The target is the C-terminal domain protein of a Leptospira phosphoglucomutase/phosphomannomutase: MEGSAGKEKIRKSLESLRTADLLGKKIHQRKIVGVLDYKTQTAKGNASKTAFSGCPSSDVIQVILEGNAKLTIRPSGTEPKIKIYSSFQSLKAPKSKEEIRNLTEGLLSEIRISEEIFLTLAGLS

The starting design is a 65-residue minibinder: MKIFTKKEVKEAIEIIYSIIDEYIKEQDAPTKAIAVLIGKDGLLKDLPIWVEKELSEELLERRNV

The predicted pose of the binder on its target:
Amino acid sequence: MEGSAGKEKIRKSLESLRTADLLGKKIHQRKIVGVLDYKTQTAKGNASKTAFSGCPSSDVIQVILEGNAKLTIRPSGTEPKIKIYSSFQSLKAPKSKEEIRNLTEGLLSEIRISEEIFLTLAGLS
Amino acid sequence: MKIFTKKEVKEAIEIIYSIIDEYIKEQDAPTKAIAVLIGKDGLLKDLPIWVEKELSEELLERRNV
Repeated sequence: MEGSAGKEKIRKSLESLRTADLLGKKIHQRKIVGVLDYKTQTAKGNASKTAFSGCPSSDVIQVILEGNAKLTIRPSGTEPKIKIYSSFQSLKAPKSKEEIRNLTEGLLSEIRISEEIFLTLAGLS
Repeated sequence: MKIFTKKEVKEAIEIIYSIIDEYIKEQDAPTKAIAVLIGKDGLLKDLPIWVEKELSEELLERRNV
């Protein structure tokens, strides 16, 4: 019962994200410029249906952020768990090991904040 | 544009992994995977970092306000 209730909460959160008007909203410092829904296999904004090529339908939502950053949310198999994938890039060309360090630290810090906001949008935090 | 030697690329990867190891230690939720995409021509222009986290129902409930 508890696992079933938690799994249902996660499913409802994904459905809420699926029906939300996400384009143009900000996650931290980046605007959502594209949305990929792997369940309905629909793409909105700066997103391409080629992402679905060869993919079976799955309960996955991915948002594309300014600067080619991505956040992806999916439920775990039969357990009341979710997985979040965060893919962020720097558009700078680092010229030193110190710049590499600073860019990496900045990306990870931004990922941490952005994931929390994404969970809030999904009603999971 | 700086062209990095093979040794400098290896050192850069080590720096990135060291920072990622520290980040993993600081997470409340278990971090399952982090991947760095390093492209040939854009290795140090594109420094993508992927983080995967698995959040249990208990952890999700603690995050609600």

The binder's second strand pairs with the target strand running from Ile82 to Phe88. Its first helix lies against the target helix bearing Lys97, Ile100 and Leu108, and its second reaches target Ile10 and Glu116. All structures and binding effects here are computed, not measured. Substitutions are always in the binder, and each variant is made from and compared with the reference, the best design so far.

With valine in place of Ile20 and arginine in place of Glu57, the first variant ranks worse. Val20 rests against target Leu108, which isoleucine only grazed, but Arg57 gives up the glutamate's contacts with target Gly6 and Pro80, including a backbone hydrogen bond. The pose shifts, perhaps because of that loss.

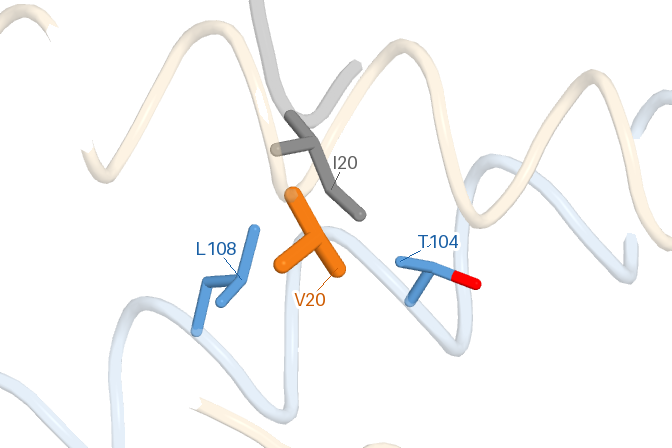
Valine in place of Ile20 near target Thr104 and Leu108, with the old side chain gray, the new one orange and target residues blue. In every panel, a dashed line is a polar contact in that particular model; only those that persist from model to model count as bonds in the text.

Glutamate in place of Lys45 and leucine in place of Ile49 give a far poorer predicted binder, with no reliable placement on the target. Lys45 was peripheral, whereas Ile49 paired with the backbone of target Phe88 and nestled against Thr104, Leu107 and Leu108. Isoleucine's branching favors strands, which may matter here.

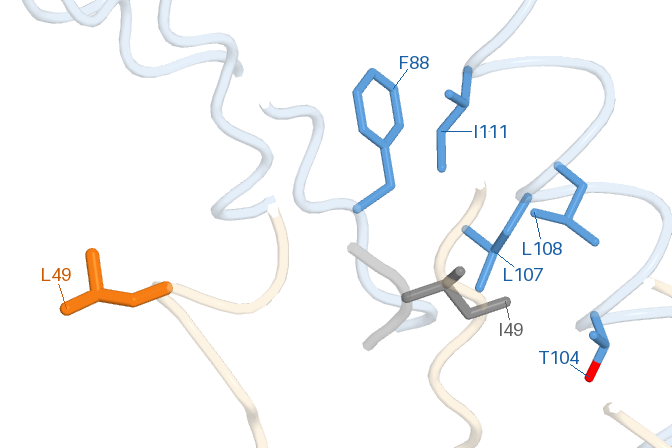
Leucine in place of Ile49, overlaid on the earlier pose, with target Phe88, Thr104, Leu107, Leu108 and Ile111.

With valine in place of Ile16 and histidine in place of Pro48, predicted affinity rises sharply, and this variant becomes the reference. Val16 has less contact with target Ile100, but His48 adds a hydrogen bond to target Gln89, and binder Leu47 now pairs with the backbone of target Ser90. Removing proline plausibly lets the strand pair further along.

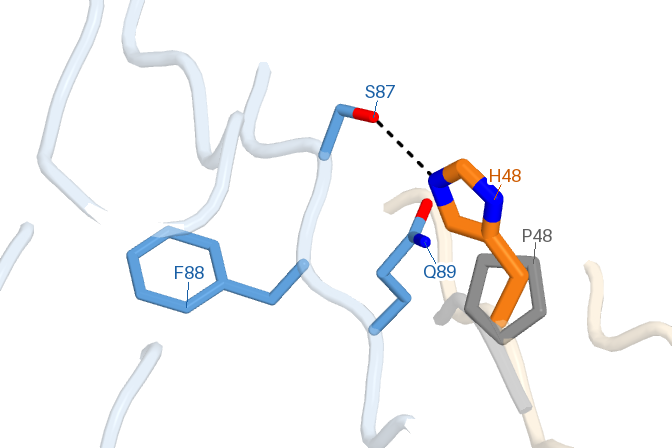
Histidine in place of Pro48, with target Ser87, Phe88 and Gln89.

A variant with lysine in place of Glu52 and phenylalanine in place of Glu54 ranks far worse. The glutamates formed salt bridges with target Lys83 and Lys81, respectively. Neither replacement finds a steady partner and the pose moves, suggesting that this basic patch needs a complementary charge.

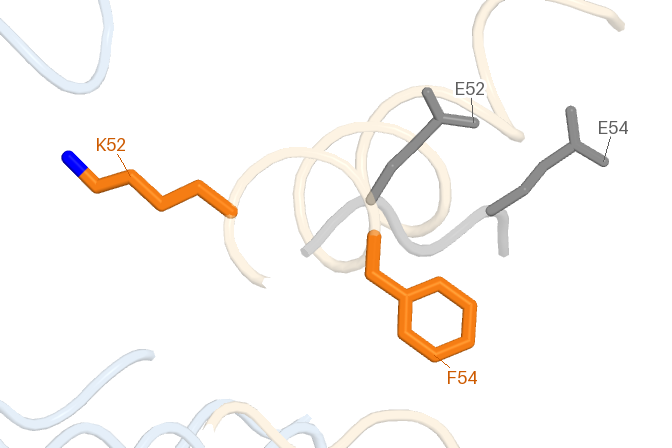
Lysine in place of Glu52 and phenylalanine in place of Glu54, with the old binder overlaid on the new pose and no target residue near enough to draw.

Proline in place of His48, together with arginine in place of Trp50, makes predicted affinity fall steeply. Arg50 hydrogen-bonds to target Asn68, Ser87 and Gln89, where tryptophan engaged Ser87. However, the histidine's bond to Gln89 disappears, and in a shifted pose target Ser90 pairs with binder Ile49 instead of Leu47. Proline may be distorting the strand.

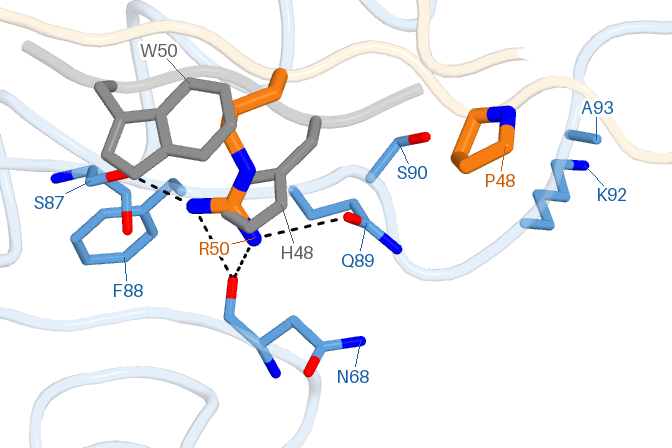
Proline in place of His48 and arginine in place of Trp50, with the old binder overlaid on the new pose, near target Asn68, Ser87, Gln89 and Ser90.

Glutamine in place of Tyr23 and lysine in place of Glu54 yield a poorer predicted binder. Gln23 still reaches target Leu108 and Arg112. Lys54 forfeits the salt bridge to target Lys81 and brings a positive charge close to Lys83, so repulsion is a likely contributor.

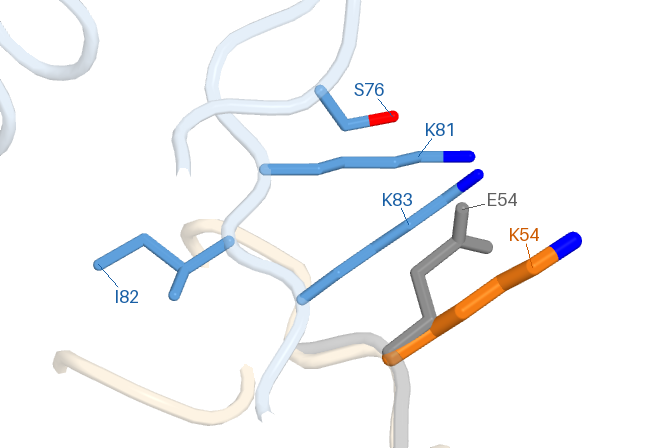
Lysine in place of Glu54, with target Ser76, Lys81 and Lys83.

With glutamate in place of Ile20 and glutamine in place of Glu52, the ranking is essentially unchanged. Either residue at position 20 only brushes target Leu108. Gln52 trades the salt bridge with target Lys83 for a hydrogen bond to Tyr85, so a neutral polar side chain seems acceptable here.

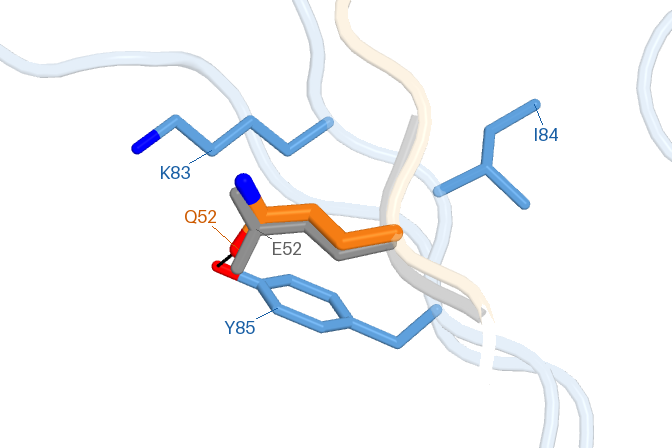
Glutamine in place of Glu52, with target Lys83, Ile84 and Tyr85.

Phenylalanine in place of Lys2 and glycine in place of Ile49 produce a far poorer predicted binder, whose position on the target is uncertain. Lys2 lay against target Lys95. Glycine probably costs more, since it makes the strand flexible and removes the side chain that met target Thr104, Leu107, Leu108 and Ile111.

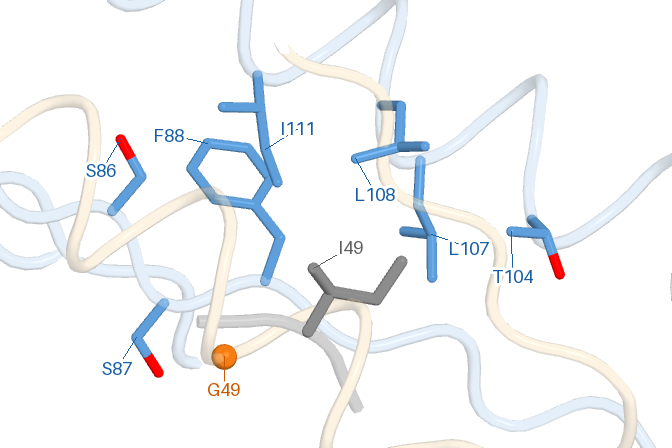
Glycine in place of Ile49, overlaid on the earlier pose, with target Phe88, Thr104, Leu107, Leu108 and Ile111.

Given glycine in place of Asp46 and glutamate in place of Leu59, the design ranks better and becomes the reference. Position 46 only skims the target around Ser90 and Lys92 in either form, and position 59 has no lasting contact. Elsewhere, binder Glu11, Ile38 and His48 gain contacts with target Lys97, Gln89 and Phe88, respectively. Glycine may help the strand settle, but direct contacts do not explain the gain.

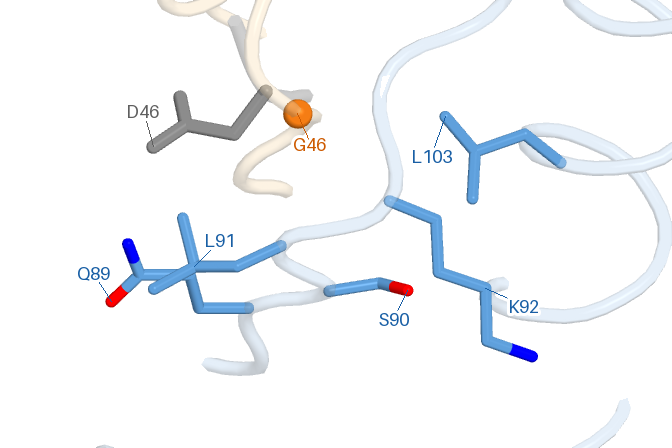
Glycine in place of Asp46, with target Gln89, Ser90, Leu91, Lys92 and Leu103.

Valine in place of Leu55 and proline in place of Leu60 leave predicted affinity about level. Val55 keeps its backbone pairing with target Ile82 but no longer reaches Ile84 or Leu119, and Pro60 loses the leucine's contacts around target Ile10. A new salt bridge from binder Glu57 to target Lys9 may compensate.

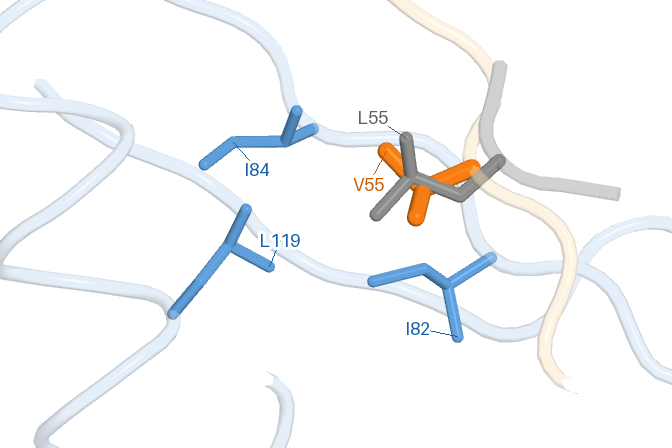
Valine in place of Leu55, with target Ile82, Ile84 and Leu119.

With methionine in place of Lys45 and arginine in place of Lys53, the variant ranks about the same. Both positions retain their backbone hydrogen bonds, to target Lys92 and Ile84 respectively. Arg53 moves the salt bridge from target Glu115 to Glu116, so either basic residue appears to suit this acidic pair.

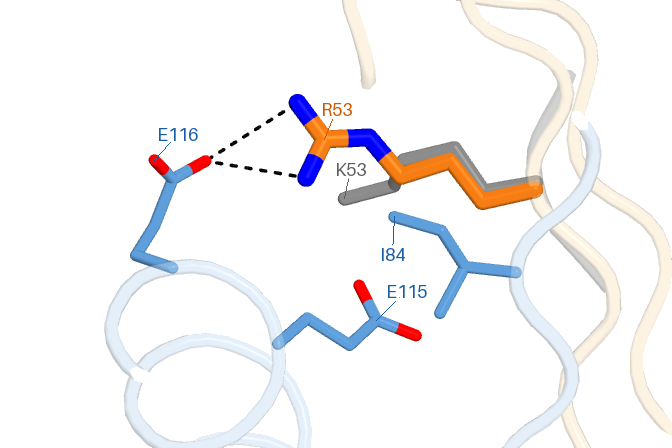
Arginine in place of Lys53, with target Ile84, Glu115 and Glu116.

Phenylalanine in place of His48 and isoleucine in place of Leu60 make a comparable predicted binder. Phe48 lies against target Ser87 and Gln89, without the hydrogen bond that histidine makes to Ser87 in this reference, so that bond looks dispensable. Ile60 keeps most of the leucine's hydrophobic contacts, including target Ile10 and Ile82.

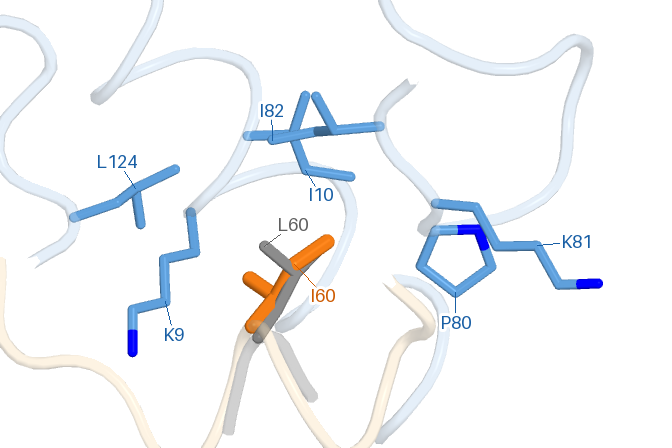
Isoleucine in place of Leu60, with target Lys9, Ile10, Lys81, Ile82 and Leu124.

Aspartate in place of Gly46 and proline in place of His48 bring a large fall in predicted affinity. Asp46 only grazes target Ala93, and Pro48 loses the histidine's contacts with target Ser87 and Phe88. The pose shifts and binder Ile49 again pairs with target Ser90, echoing the earlier return to proline.

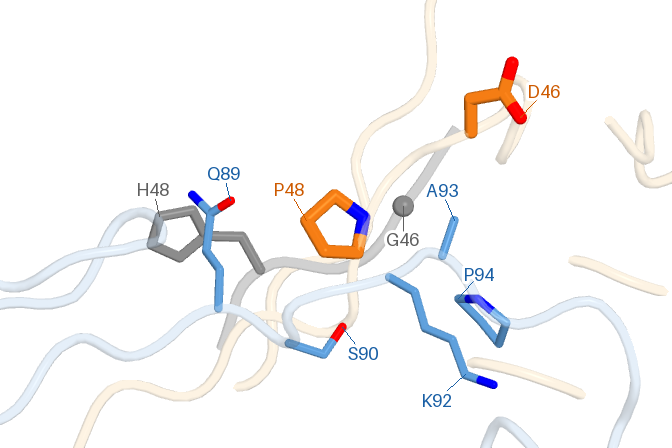
Aspartate in place of Gly46 and proline in place of His48, with the old binder overlaid on the new pose, near target Gln89, Ser90, Lys92 and Ala93.

With methionine in place of Ile49 and arginine in place of Glu54, the design ranks far worse. Met49 keeps neither the pairing with target Phe88 nor the hydrophobic contacts, and Arg54 lets go of target Ser76, Lys81 and Lys83. Poor fit, charge repulsion or both could be responsible.

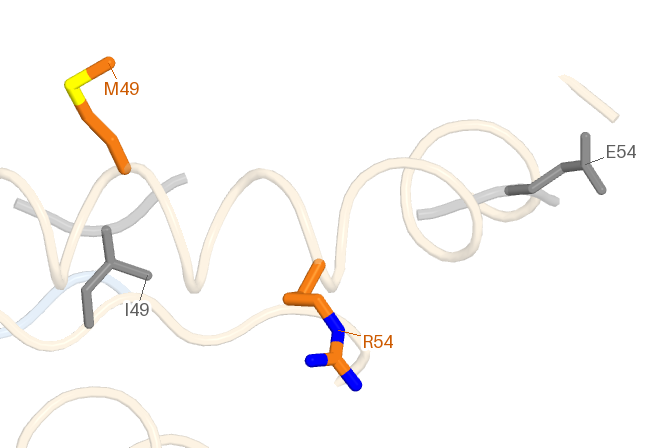
Methionine in place of Ile49 and arginine in place of Glu54, with the old binder overlaid on the new pose and no target residue near enough to draw.

Histidine in place of Phe4 and glutamate in place of Lys45 give a poorer predicted binder. Phe4 covered target Pro94, Lys95, Ser96 and Ile100, whereas the more polar histidine has no stable contact. Glu45 loses the backbone bond to target Lys92. This milder setback hints that Leu49 contributed to the earlier large one involving Glu45, although the references differ.

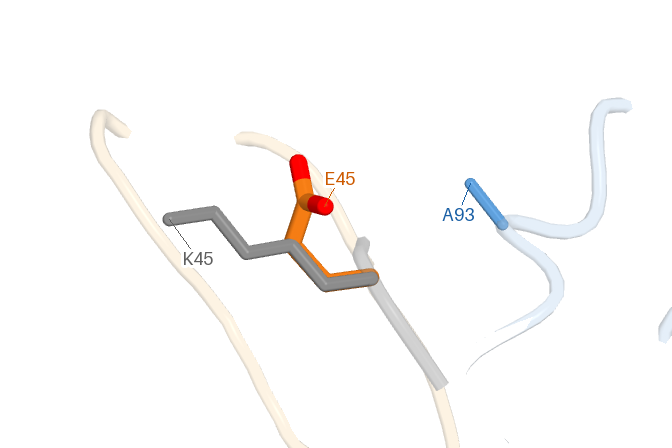
Glutamate in place of Lys45, with target Ala93.

With proline in place of Phe4 and aspartate in place of Asn64, predicted affinity falls. Asp64 forms a salt bridge with target Lys9, which asparagine hardly reached, but Pro4 abandons the patch from target Pro94 to Ile100. Losing the aromatic ring seems to outweigh the new charge pair.

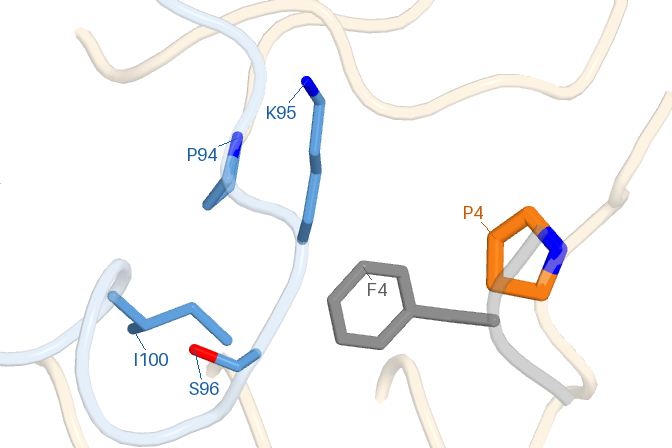
Proline in place of Phe4, with target Pro94, Lys95, Ser96 and Ile100.

Isoleucine in place of Val16 and lysine in place of His48 scarcely alter the ranking. Ile16 regains contact with target Ile100, while Lys48 touches target Gln89 without bonding to Ser87. This suggests that the first large gain owed more to removing proline than to valine or histidine specifically.

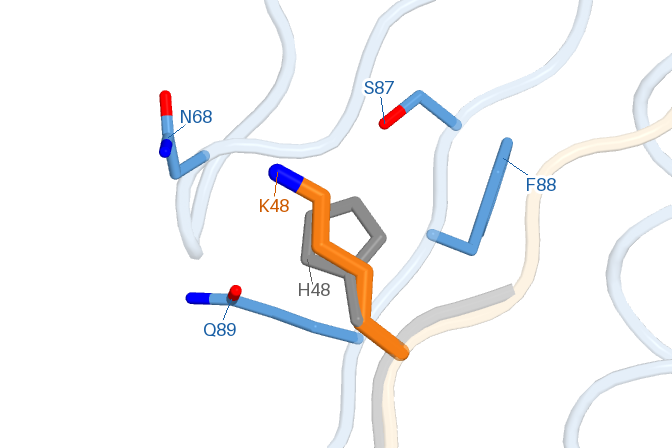
Lysine in place of His48, with target Asn68, Ser87, Phe88 and Gln89.

A variant with glycine in place of Val16 and leucine in place of Tyr23 ranks far worse. Gly16 loses the valine's light contact with target Ile100 and Thr104, and Leu23 keeps target Leu108 but exchanges Arg112 for Glu105. These changes seem small for such a drop; glycine may also destabilize the binder's helix.

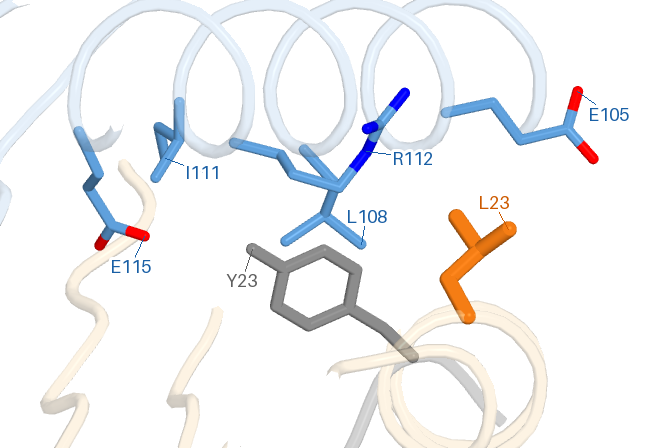
Leucine in place of Tyr23, with target Glu105, Leu108 and Arg112.

With aspartate in place of Glu11 and leucine in place of Ile15, predicted affinity holds roughly steady. The shorter Asp11 loses the salt bridge to target Lys97, while Leu15 still lies against target Lys97 and Arg101. That salt bridge appears to contribute little.

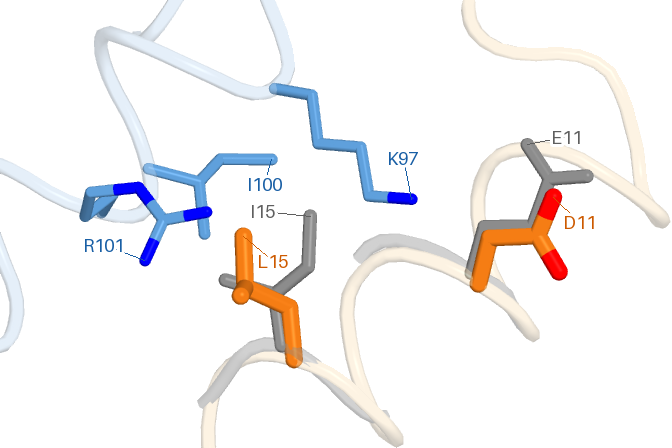
Aspartate in place of Glu11 and leucine in place of Ile15, with target Lys97, Ile100 and Arg101.

The best design carries Val16, Gly46, His48 and Glu59, ranks far better than the start, and has a confidently predicted interface: MKIFTKKEVKEAIEIVYSIIDEYIKEQDAPTKAIAVLIGKDGLLKGLHIWVEKELSEEELERRNV

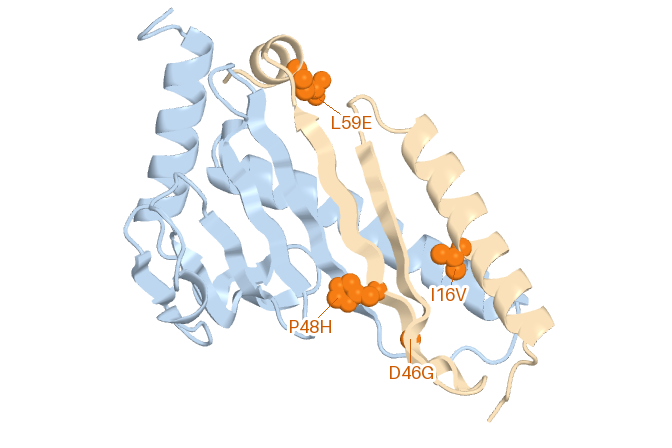
The final complex, with the target pale blue, the binder pale orange and the side chains that differ from the start as orange spheres.

Because substitutions came in pairs, the preferences at single positions are inferences. The predictions favor a binder strand paired with the target backbone from Ile82 to Lys92, with isoleucine at binder position 49 against target Leu107, Leu108 and Ile111. Position 48 accepts histidine, phenylalanine or lysine, and glycine at 46 with glutamate at 59 is favored as a pair. Facing target Lys81 and Lys83, the predictions favor glutamate at 54 and glutamate or glutamine at 52, while lysine or arginine at 53 complements target Glu115 and Glu116. Beyond the strand, they favor phenylalanine at 4, valine or isoleucine at 16 and, less certainly, tyrosine at 23. They disfavor proline at 48, leucine, methionine or glycine at 49, positive charge at 52, 54 or 57, and glycine at 16.